A histidine on a helix, next to an exposed strand edge, marked the site where an antibody Fv was modelled against a bacterial plasmid stabilization protein. All structures and binding effects described here were computed, and none was measured.

Target sequence: MNYAARWQLVVDRDVHKTLQRFPKKDADRILSAIAEMATNPYSGDVSKMRGEREVWRRRVGPYRIFYEVLLPQRTVHIFRLVRRTSTTY

Starting antibody: VH: QVQLVQSGAEVKKPGASVKVSCKAFGYDDWDFPRHWVRQAPGQGLEWVGWINMLFNNINYAQKFQGRVTMTRDTSISTAYMELSRLRSDDTAVYYCARMESRYFSLDIWGQGTMVTVSS VL: DIQMTQSPSSVSASVGDRVTIACRASESVSKYFNWYQQRPGKAPQLLIYAISKLESGVPSRFSGSGSGTDFTLTINSLQPEDFATYYCQQTYVRPFTFGGGTKLEIK

Modelled complex:
Amino acid sequence: MNYAARWQLVVDRDVHKTLQRFPKKDADRILSAIAEMATNPYSGDVSKMRGEREVWRRRVGPYRIFYEVLLPQRTVHIFRLVRRTSTTY
Amino acid sequence: QVQLVQSGAEVKKPGASVKVSCKAFGYDDWDFPRHWVRQAPGQGLEWVGWINMLFNNINYAQKFQGRVTMTRDTSISTAYMELSRLRSDDTAVYYCARMESRYFSLDIWGQGTMVTVSS
Amino acid sequence: DIQMTQSPSSVSASVGDRVTIACRASESVSKYFNWYQQRPGKAPQLLIYAISKLESGVPSRFSGSGSGTDFTLTINSLQPEDFATYYCQQTYVRPFTFGGGTKLEIK
Repeated sequence: MNYAARWQLVVDRDVHKTLQRFPKKDADRILSAIAEMATNPYSGDVSKMRGEREVWRRRVGPYRIFYEVLLPQRTVHIFRLVRRTSTTY
Repeated sequence: QVQLVQSGAEVKKPGASVKVSCKAFGYDDWDFPRHWVRQAPGQGLEWVGWINMLFNNINYAQKFQGRVTMTRDTSISTAYMELSRLRSDDTAVYYCARMESRYFSLDIWGQGTMVTVSS
Repeated sequence: DIQMTQSPSSVSASVGDRVTIACRASESVSKYFNWYQQRPGKAPQLLIYAISKLESGVPSRFSGSGSGTDFTLTINSLQPEDFATYYCQQTYVRPFTFGGGTKLEIK
């Protein structure tokens, strides 16, 4: 699709390091969710964070992907990844 | 050491194509988009486009749309830029560079590849 | 496209001089603004990013300042290795345009 490549994806080094610690199956799910952002950064189970900046959170099972939508650059900057473990055993 | 190493100089005739390679050493390509920038003799720097090495998403400057193709091979940490239907004003040094993701700066550059288009 | 206008296009100076180079963006570029140094026959090298942050290994005689649309590169106490061409760049809006360059020549 023509608009599938409209958003550039940039992944922070900290997110890369965090992904390396997760099981491969989970890391692949997270990477698939990130890849979908190139088509539509607002699709999926997402919430806008409070504040003036375009900072968003996407849920993938027990994981939370934090990203910033940089409209002028047409870029999604993925800058934090956490696992919510207090409820997951 | 972190570096980008490009393929050697090329001499081409008008109408031909050229494909320049850019191989990364000393870092994980995962985090750093690869840019292409050219410089005609005696001229300034001109942004050609960029590719995200992990996701293979690409953007070209409009001036090059339809003539440039950027690809990559993650197994050898290499990006490629192919420019088709060459004309004499495509004569330039072609650089690749990586982008640091927090500040969107081109912090590591390849040595450049001279492409000469002449009859 | 955001146009980046550098001035002057060239400057002659002596070792030990203080030199300033200006770059003006046609629209605000926020902090997505960089300076590069290109020595004759070499690839460009990142000098300053995010307006004023020095890249690792860049001497403290270099400084960057400005905001929004108006930016300045300053070299204090010019050294022989500083004779080069300097380029500004914005990475705020694609295409990520460069200024036309400022050639710094020995007087």

Numbering runs sequentially along each chain, not by an antibody scheme. At the start, the heavy chain covered that histidine, target H16, and the strand around target L9, while the light chain met target P72 and Q73. Each step edited the best design so far, called the baseline.

The first step, heavy-chain F55→I, replaced a ring nestled among target L9, V11, L31, I34 and A35. The isoleucine form was predicted to grip the target less tightly and was dropped. It yielded no reliable structure, but a shorter, branched side chain may have filled this hydrophobic patch poorly.

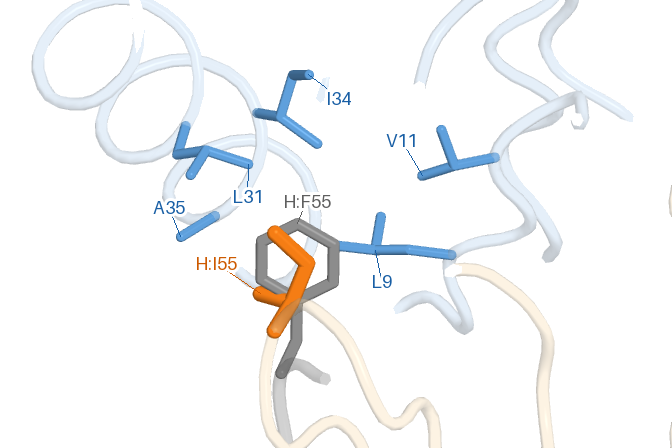
Heavy-chain F55→I, with the old side chain gray, the new one orange, and target L9, V11, L31, I34 and A35 blue. Here and below, any dashes link polar atoms that lie close in one sampled model; some don't hold up in repeat predictions, and the text doesn't count them.

Step two combined heavy-chain D28→N + L54→K + F55→Y. D28 had hydrogen-bonded to target H16, L54 had grazed target L31, and F55 had occupied the hydrophobic patch. The combination severely impaired predicted binding, so the baseline stood. The antibody's placement became uncertain. Polar groups near a greasy surface were plausibly costly, though no single edit could be blamed.

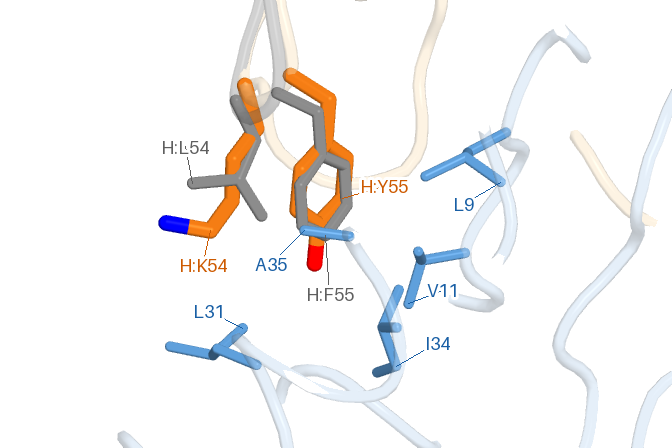
Heavy-chain F55→Y + L54→K beside target L9, V11, L31, I34 and A35.

Step three made heavy-chain W30→Q + N57→E + S101→R. W30 had lain against target V11, H16, L19 and L31; N57 had bonded to the target's W7 backbone and touched Q8; S101 had skimmed target V10, V11, D12 and H77. Predicted binding went sharply downward, and the set was discarded. Without a dependable model, lost aromatic packing and crowding by arginine remained guesses.

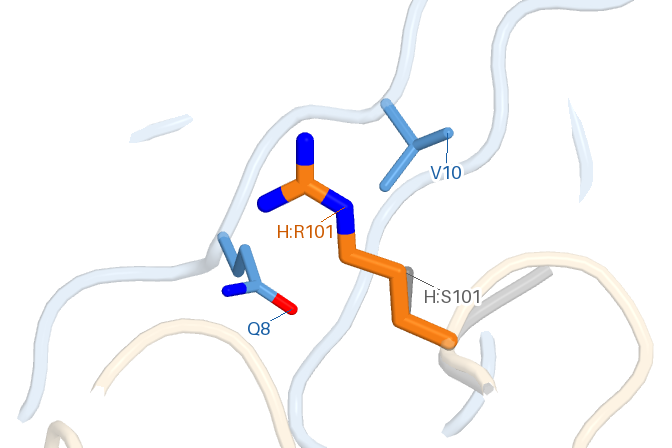
Heavy-chain S101→R near target Q8 and V10, with the old binder laid onto the new pose.

Step four tried heavy-chain F104→W + light-chain Y32→T + light-chain Y92→F. F104 had rested on target L70 and T75, Y32 had brushed target L70 and Q73, and Y92 had met target P72 and the Q73 backbone. This form was predicted to hold far less tightly and was set aside. No trustworthy structure emerged to show which altered ring mattered.

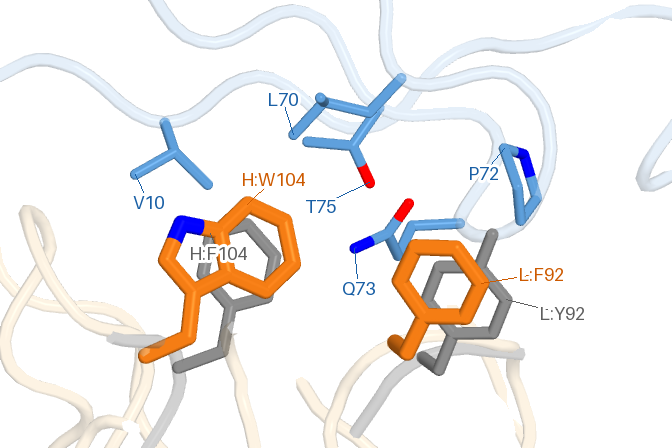
Heavy-chain F104→W + light-chain Y92→F among target V10, L70, P72, Q73 and T75.

Step five, heavy-chain W30→Y, changed only the ring spanning target V11, H16, L19 and L31. The edit hardly moved predicted binding, so tryptophan stayed. Tyrosine packed only against target H16, which suggested that tryptophan's wider reach contributed little.

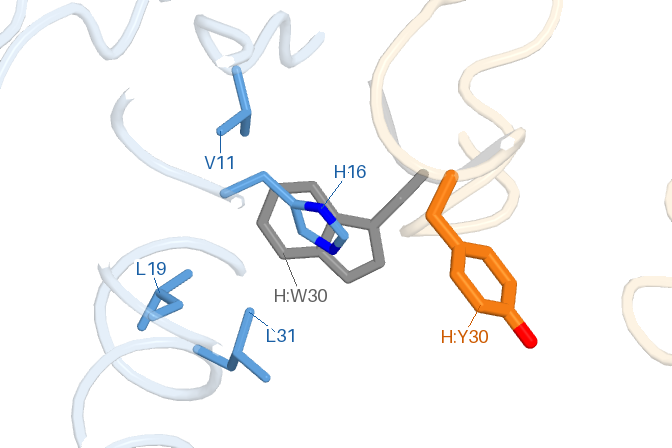
Heavy-chain W30→Y with target V11, H16, L19 and L31.

In step six, heavy-chain N57→Q lengthened the amide that had bonded to the target's W7 backbone and leaned on Q8. The predicted direction for binding was upward, and this design became the baseline. Glutamine kept those contacts and added packing and a backbone hydrogen bond at target L9. Its extra methylene probably let the amide engage the strand edge more fully. Elsewhere, heavy-chain Y27 and S101 gained packing on target R13 and D12, respectively, while heavy-chain D28 lost its bond to target H16 and heavy-chain W30 left target L19 and L31.

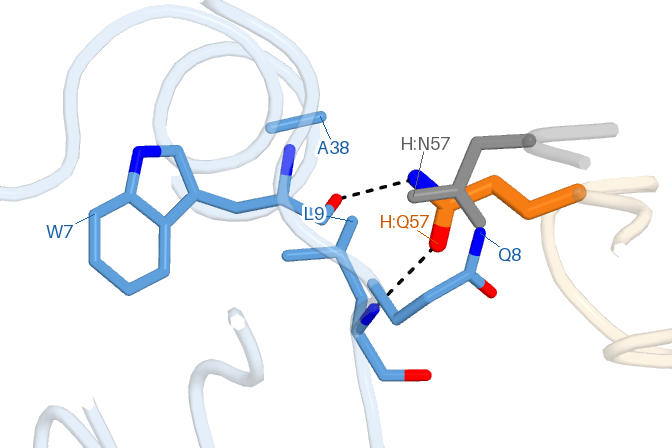
Heavy-chain N57→Q alongside target W7, Q8, L9 and A38.

Step seven brought heavy-chain Y27→Q + heavy-chain F32→T + light-chain R94→T. Both rings had touched target R13, and R94 had bonded to the backbone of target Q73. This form was predicted to grip about as tightly and was not adopted. None of the new residues held a lasting contact, and light-chain Y92 traded its backbone bond with target Q73 for packing. Taken together, the old contacts appeared dispensable.

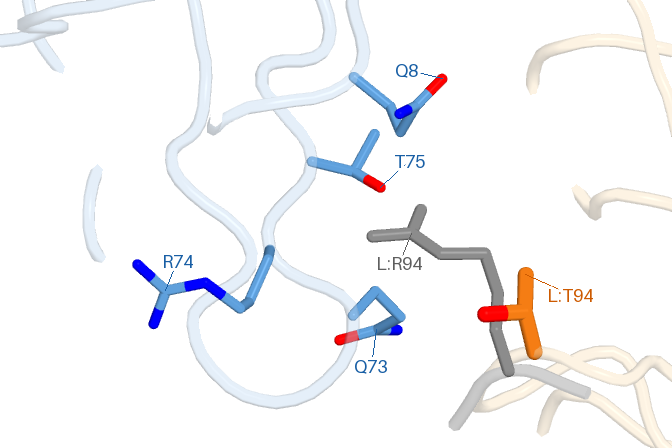
Light-chain R94→T near target Q8, Q73, R74 and T75.

Step eight, heavy-chain W50→S, removed a large ring from target Q8 and V10. The edit was instructive because it left predicted binding about level; the baseline stayed. Serine made no persistent contact, and heavy-chain S101 lost contacts with target D12 and H77. Light-chain R94, however, settled against target Q8, perhaps compensating in part.

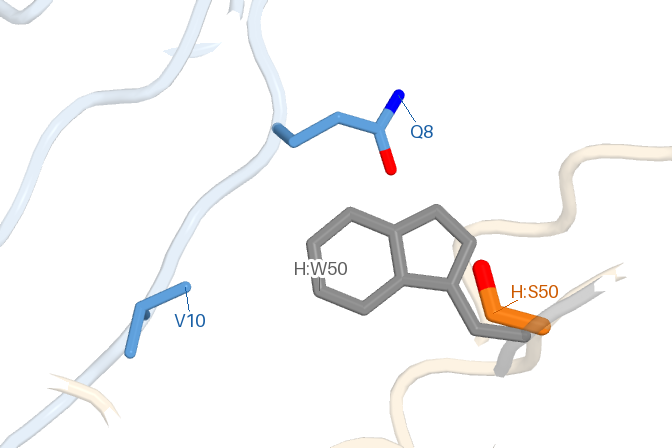
Heavy-chain W50→S facing target Q8 and V10.

Step nine made heavy-chain F55→M, where the ring had been touching target L9, V11, I34 and A35. Predicted binding fell steeply, and phenylalanine was retained. The complex could not be modelled reliably. With isoleucine also having lost, hydrophobicity alone seemed insufficient, and the patch probably suited a flat, rigid ring.

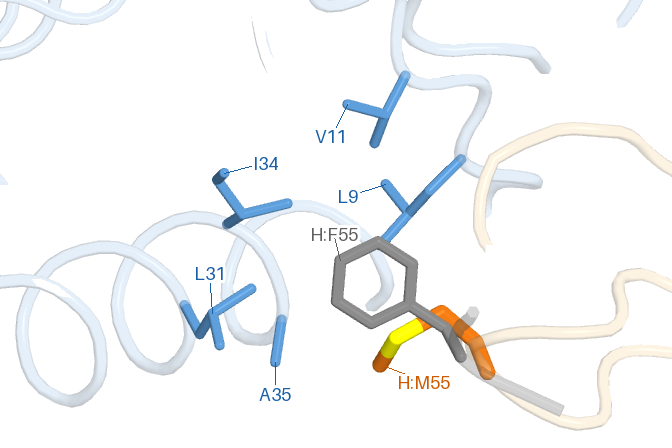
Heavy-chain F55→M amid target L9, V11, L31, I34 and A35.

Step ten, heavy-chain S101→M, replaced a serine that hydrogen-bonded to target D12 and, through its backbone, to target H77. The methionine form was expected to grip far less tightly and was rejected. Its position was unresolved, but a long side chain may not have fitted so close to the target.

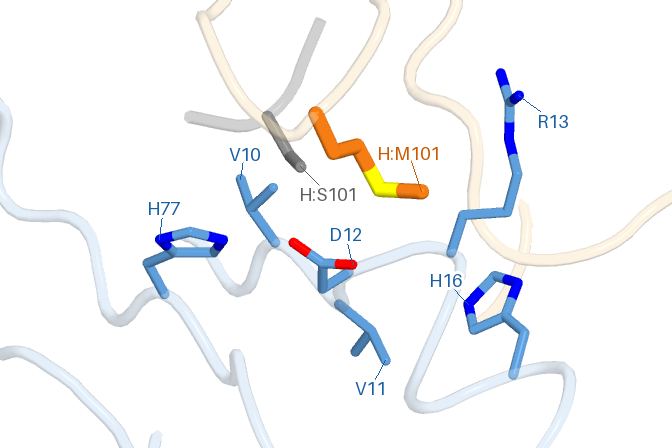
Heavy-chain S101→M with target V10, V11, D12, R13, H16 and H77.

Step eleven, light-chain Y32→W, enlarged a ring resting on target Q73. The edit improved predicted binding and joined the baseline. Tryptophan covered target L70 as well as Q73, so its broader face probably buried more nonpolar surface. Heavy-chain changes may also have helped: E100 gained a salt bridge with target R13 as Y27 left it, and M99 reached target V10.

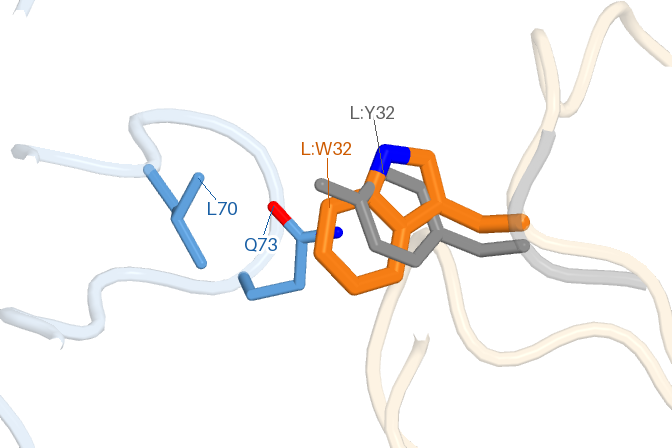
Light-chain Y32→W against target L70 and Q73.

Step twelve combined heavy-chain D31→T + F32→Q + N52→Y. D31 had touched target H16, F32 had touched target R13, and N52 had bonded to the backbone of target L9. The predicted direction was strongly downward, leaving the baseline unchanged. T31 and Q32 kept the old partners, whereas Y52 lay on target L9 and V10 and bonded to the V11 backbone. Heavy-chain Q57 lost its bond to target W7. The bulky tyrosine may have disturbed the fit along the strand, although it was never tested alone.

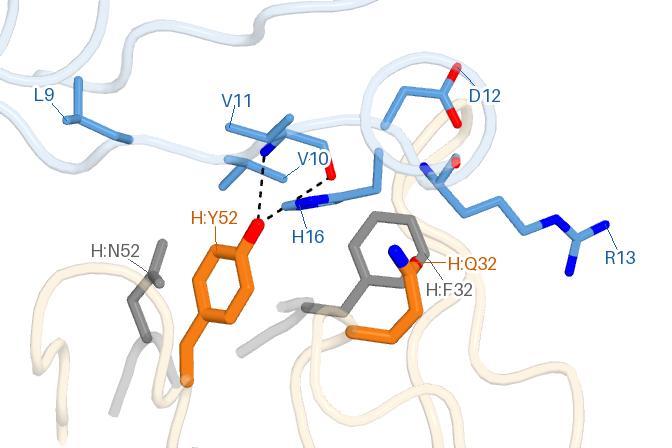
Heavy-chain F32→Q + N52→Y along target L9, V10, V11, D12, R13 and H16.

Step thirteen made heavy-chain S101→V + heavy-chain S105→T + light-chain V93→R. S101 had bonded to target D12 and touched H77, S105 had lacked a stable partner, and V93 had rested on target P72. This form was predicted to grip more tightly, and all three edits were carried forward. V101 packed against target V10, T105 stayed clear, and R93 only grazed target P72. Heavy-chain W30 also gained a hydrogen bond to target H16. Compact valine may have fitted where methionine could not, but the gain belonged to the whole set.

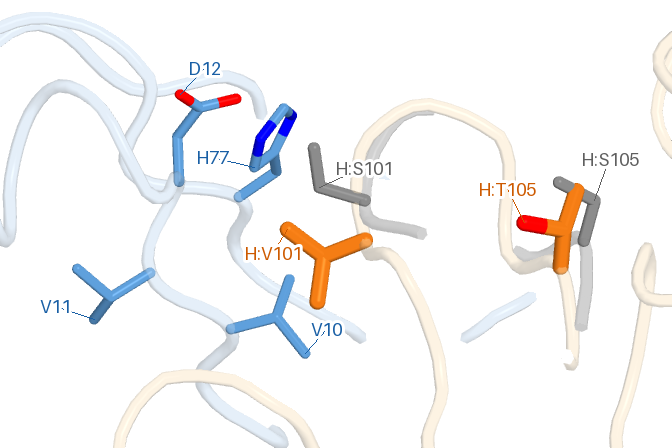
Heavy-chain S101→V + S105→T near target V10, V11, D12 and H77.

Step fourteen tried heavy-chain W30→L + heavy-chain E100→D + light-chain W32→L. In that order, the old residues had engaged target H16, target R13, and target L70 and Q73. The set greatly impaired predicted binding and was abandoned. No credible pose resulted, though smaller side chains could have cost both aromatic packing and the reach needed for the salt bridge.

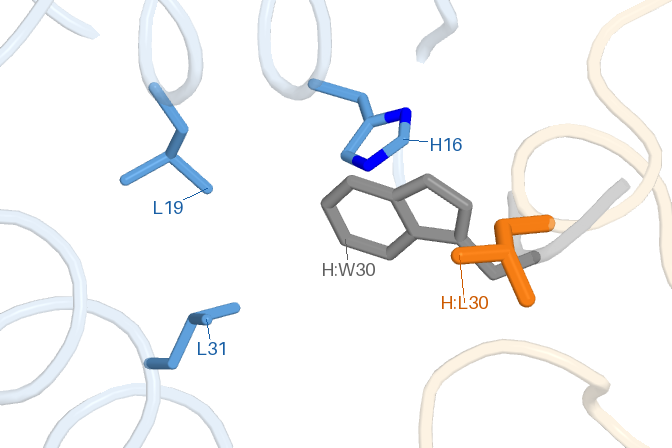
Heavy-chain W30→L beside target H16, L19 and L31.

Step fifteen, heavy-chain F104→L, replaced a ring lying across target L70, Q73 and T75. Predicted binding moved downward, so phenylalanine stayed. Leucine reached only target Q73, and heavy-chain N59 lost its hold on target Q8. The smaller side chain apparently could not span the same surface.

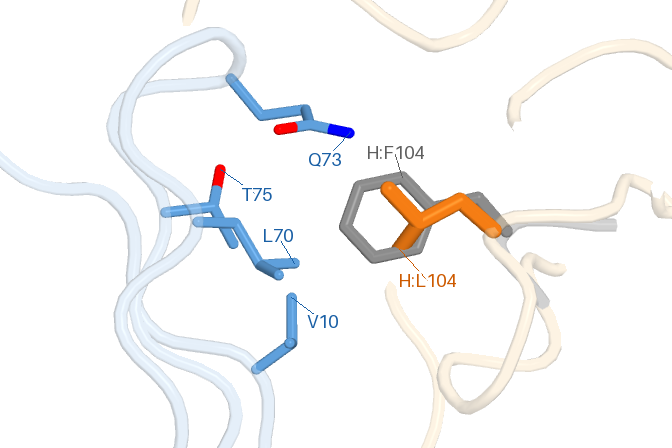
Heavy-chain F104→L among target V10, L70, Q73 and T75.

Step sixteen combined heavy-chain W30→H + heavy-chain E100→W + light-chain R93→M. W30 had packed against and bonded to target H16, E100 had paired with target R13, and R93 had brushed target P72. This form was predicted to grip less tightly and was not kept. H30 retained the packing without the bond, W100 found no steady partner, and M93 skimmed target P72 and Q73. The lost polar contacts may have outweighed new packing by heavy-chain L54 and F55.

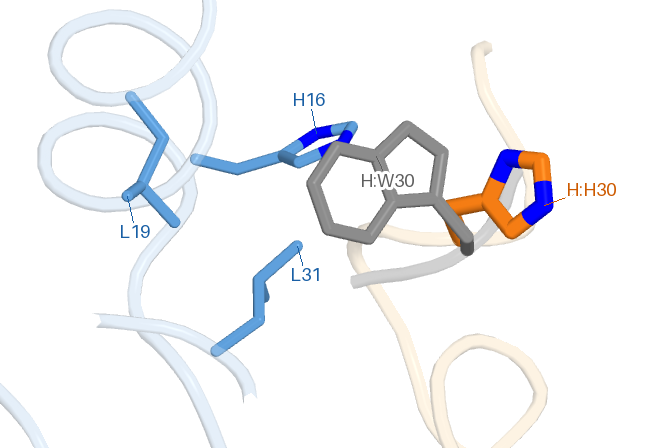
Heavy-chain W30→H with target H16, L19 and L31.

The best design came from step thirteen and carried heavy-chain N57→Q + S101→V + S105→T with light-chain Y32→W + V93→R. It was predicted to bind far better than the start, with a confidently modelled interface.

Final antibody: VH: QVQLVQSGAEVKKPGASVKVSCKAFGYDDWDFPRHWVRQAPGQGLEWVGWINMLFNQINYAQKFQGRVTMTRDTSISTAYMELSRLRSDDTAVYYCARMEVRYFTLDIWGQGTMVTVSS VL: DIQMTQSPSSVSASVGDRVTIACRASESVSKWFNWYQQRPGKAPQLLIYAISKLESGVPSRFSGSGSGTDFTLTINSLQPEDFATYYCQQTYRRPFTFGGGTKLEIK

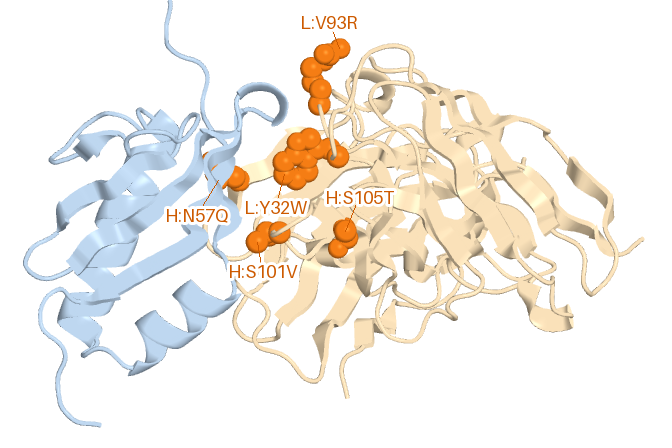
The final complex, with the target pale blue, the binder pale orange, and side chains that differ from the start as orange spheres.

On this target, the predictions favored aromatic cover over two patches: phenylalanine at heavy-chain 55 against target L9, V11, I34 and A35, and phenylalanine at heavy-chain 104 with tryptophan at light-chain 32 around target L70 and Q73. Along the strand edge they favored amides able to reach the target's backbone, most clearly glutamine at heavy-chain 57, accompanied by heavy-chain N52.

With less direct evidence, they favored a compact residue at heavy-chain 101, an aromatic ring at heavy-chain 30 against target H16, and complementary charges: in the final model, heavy-chain E100 paired with target R13, and heavy-chain R102 with target D12 and D14. Heavy-chain W50 tolerated replacement, as did heavy-chain Y27 and F32 together with light-chain R94. The predictions argued against aliphatic substitutes for heavy-chain F55 or F104, long side chains at heavy-chain 101 and, more tentatively, bulk at heavy-chain 52 or the loss of heavy-chain E100.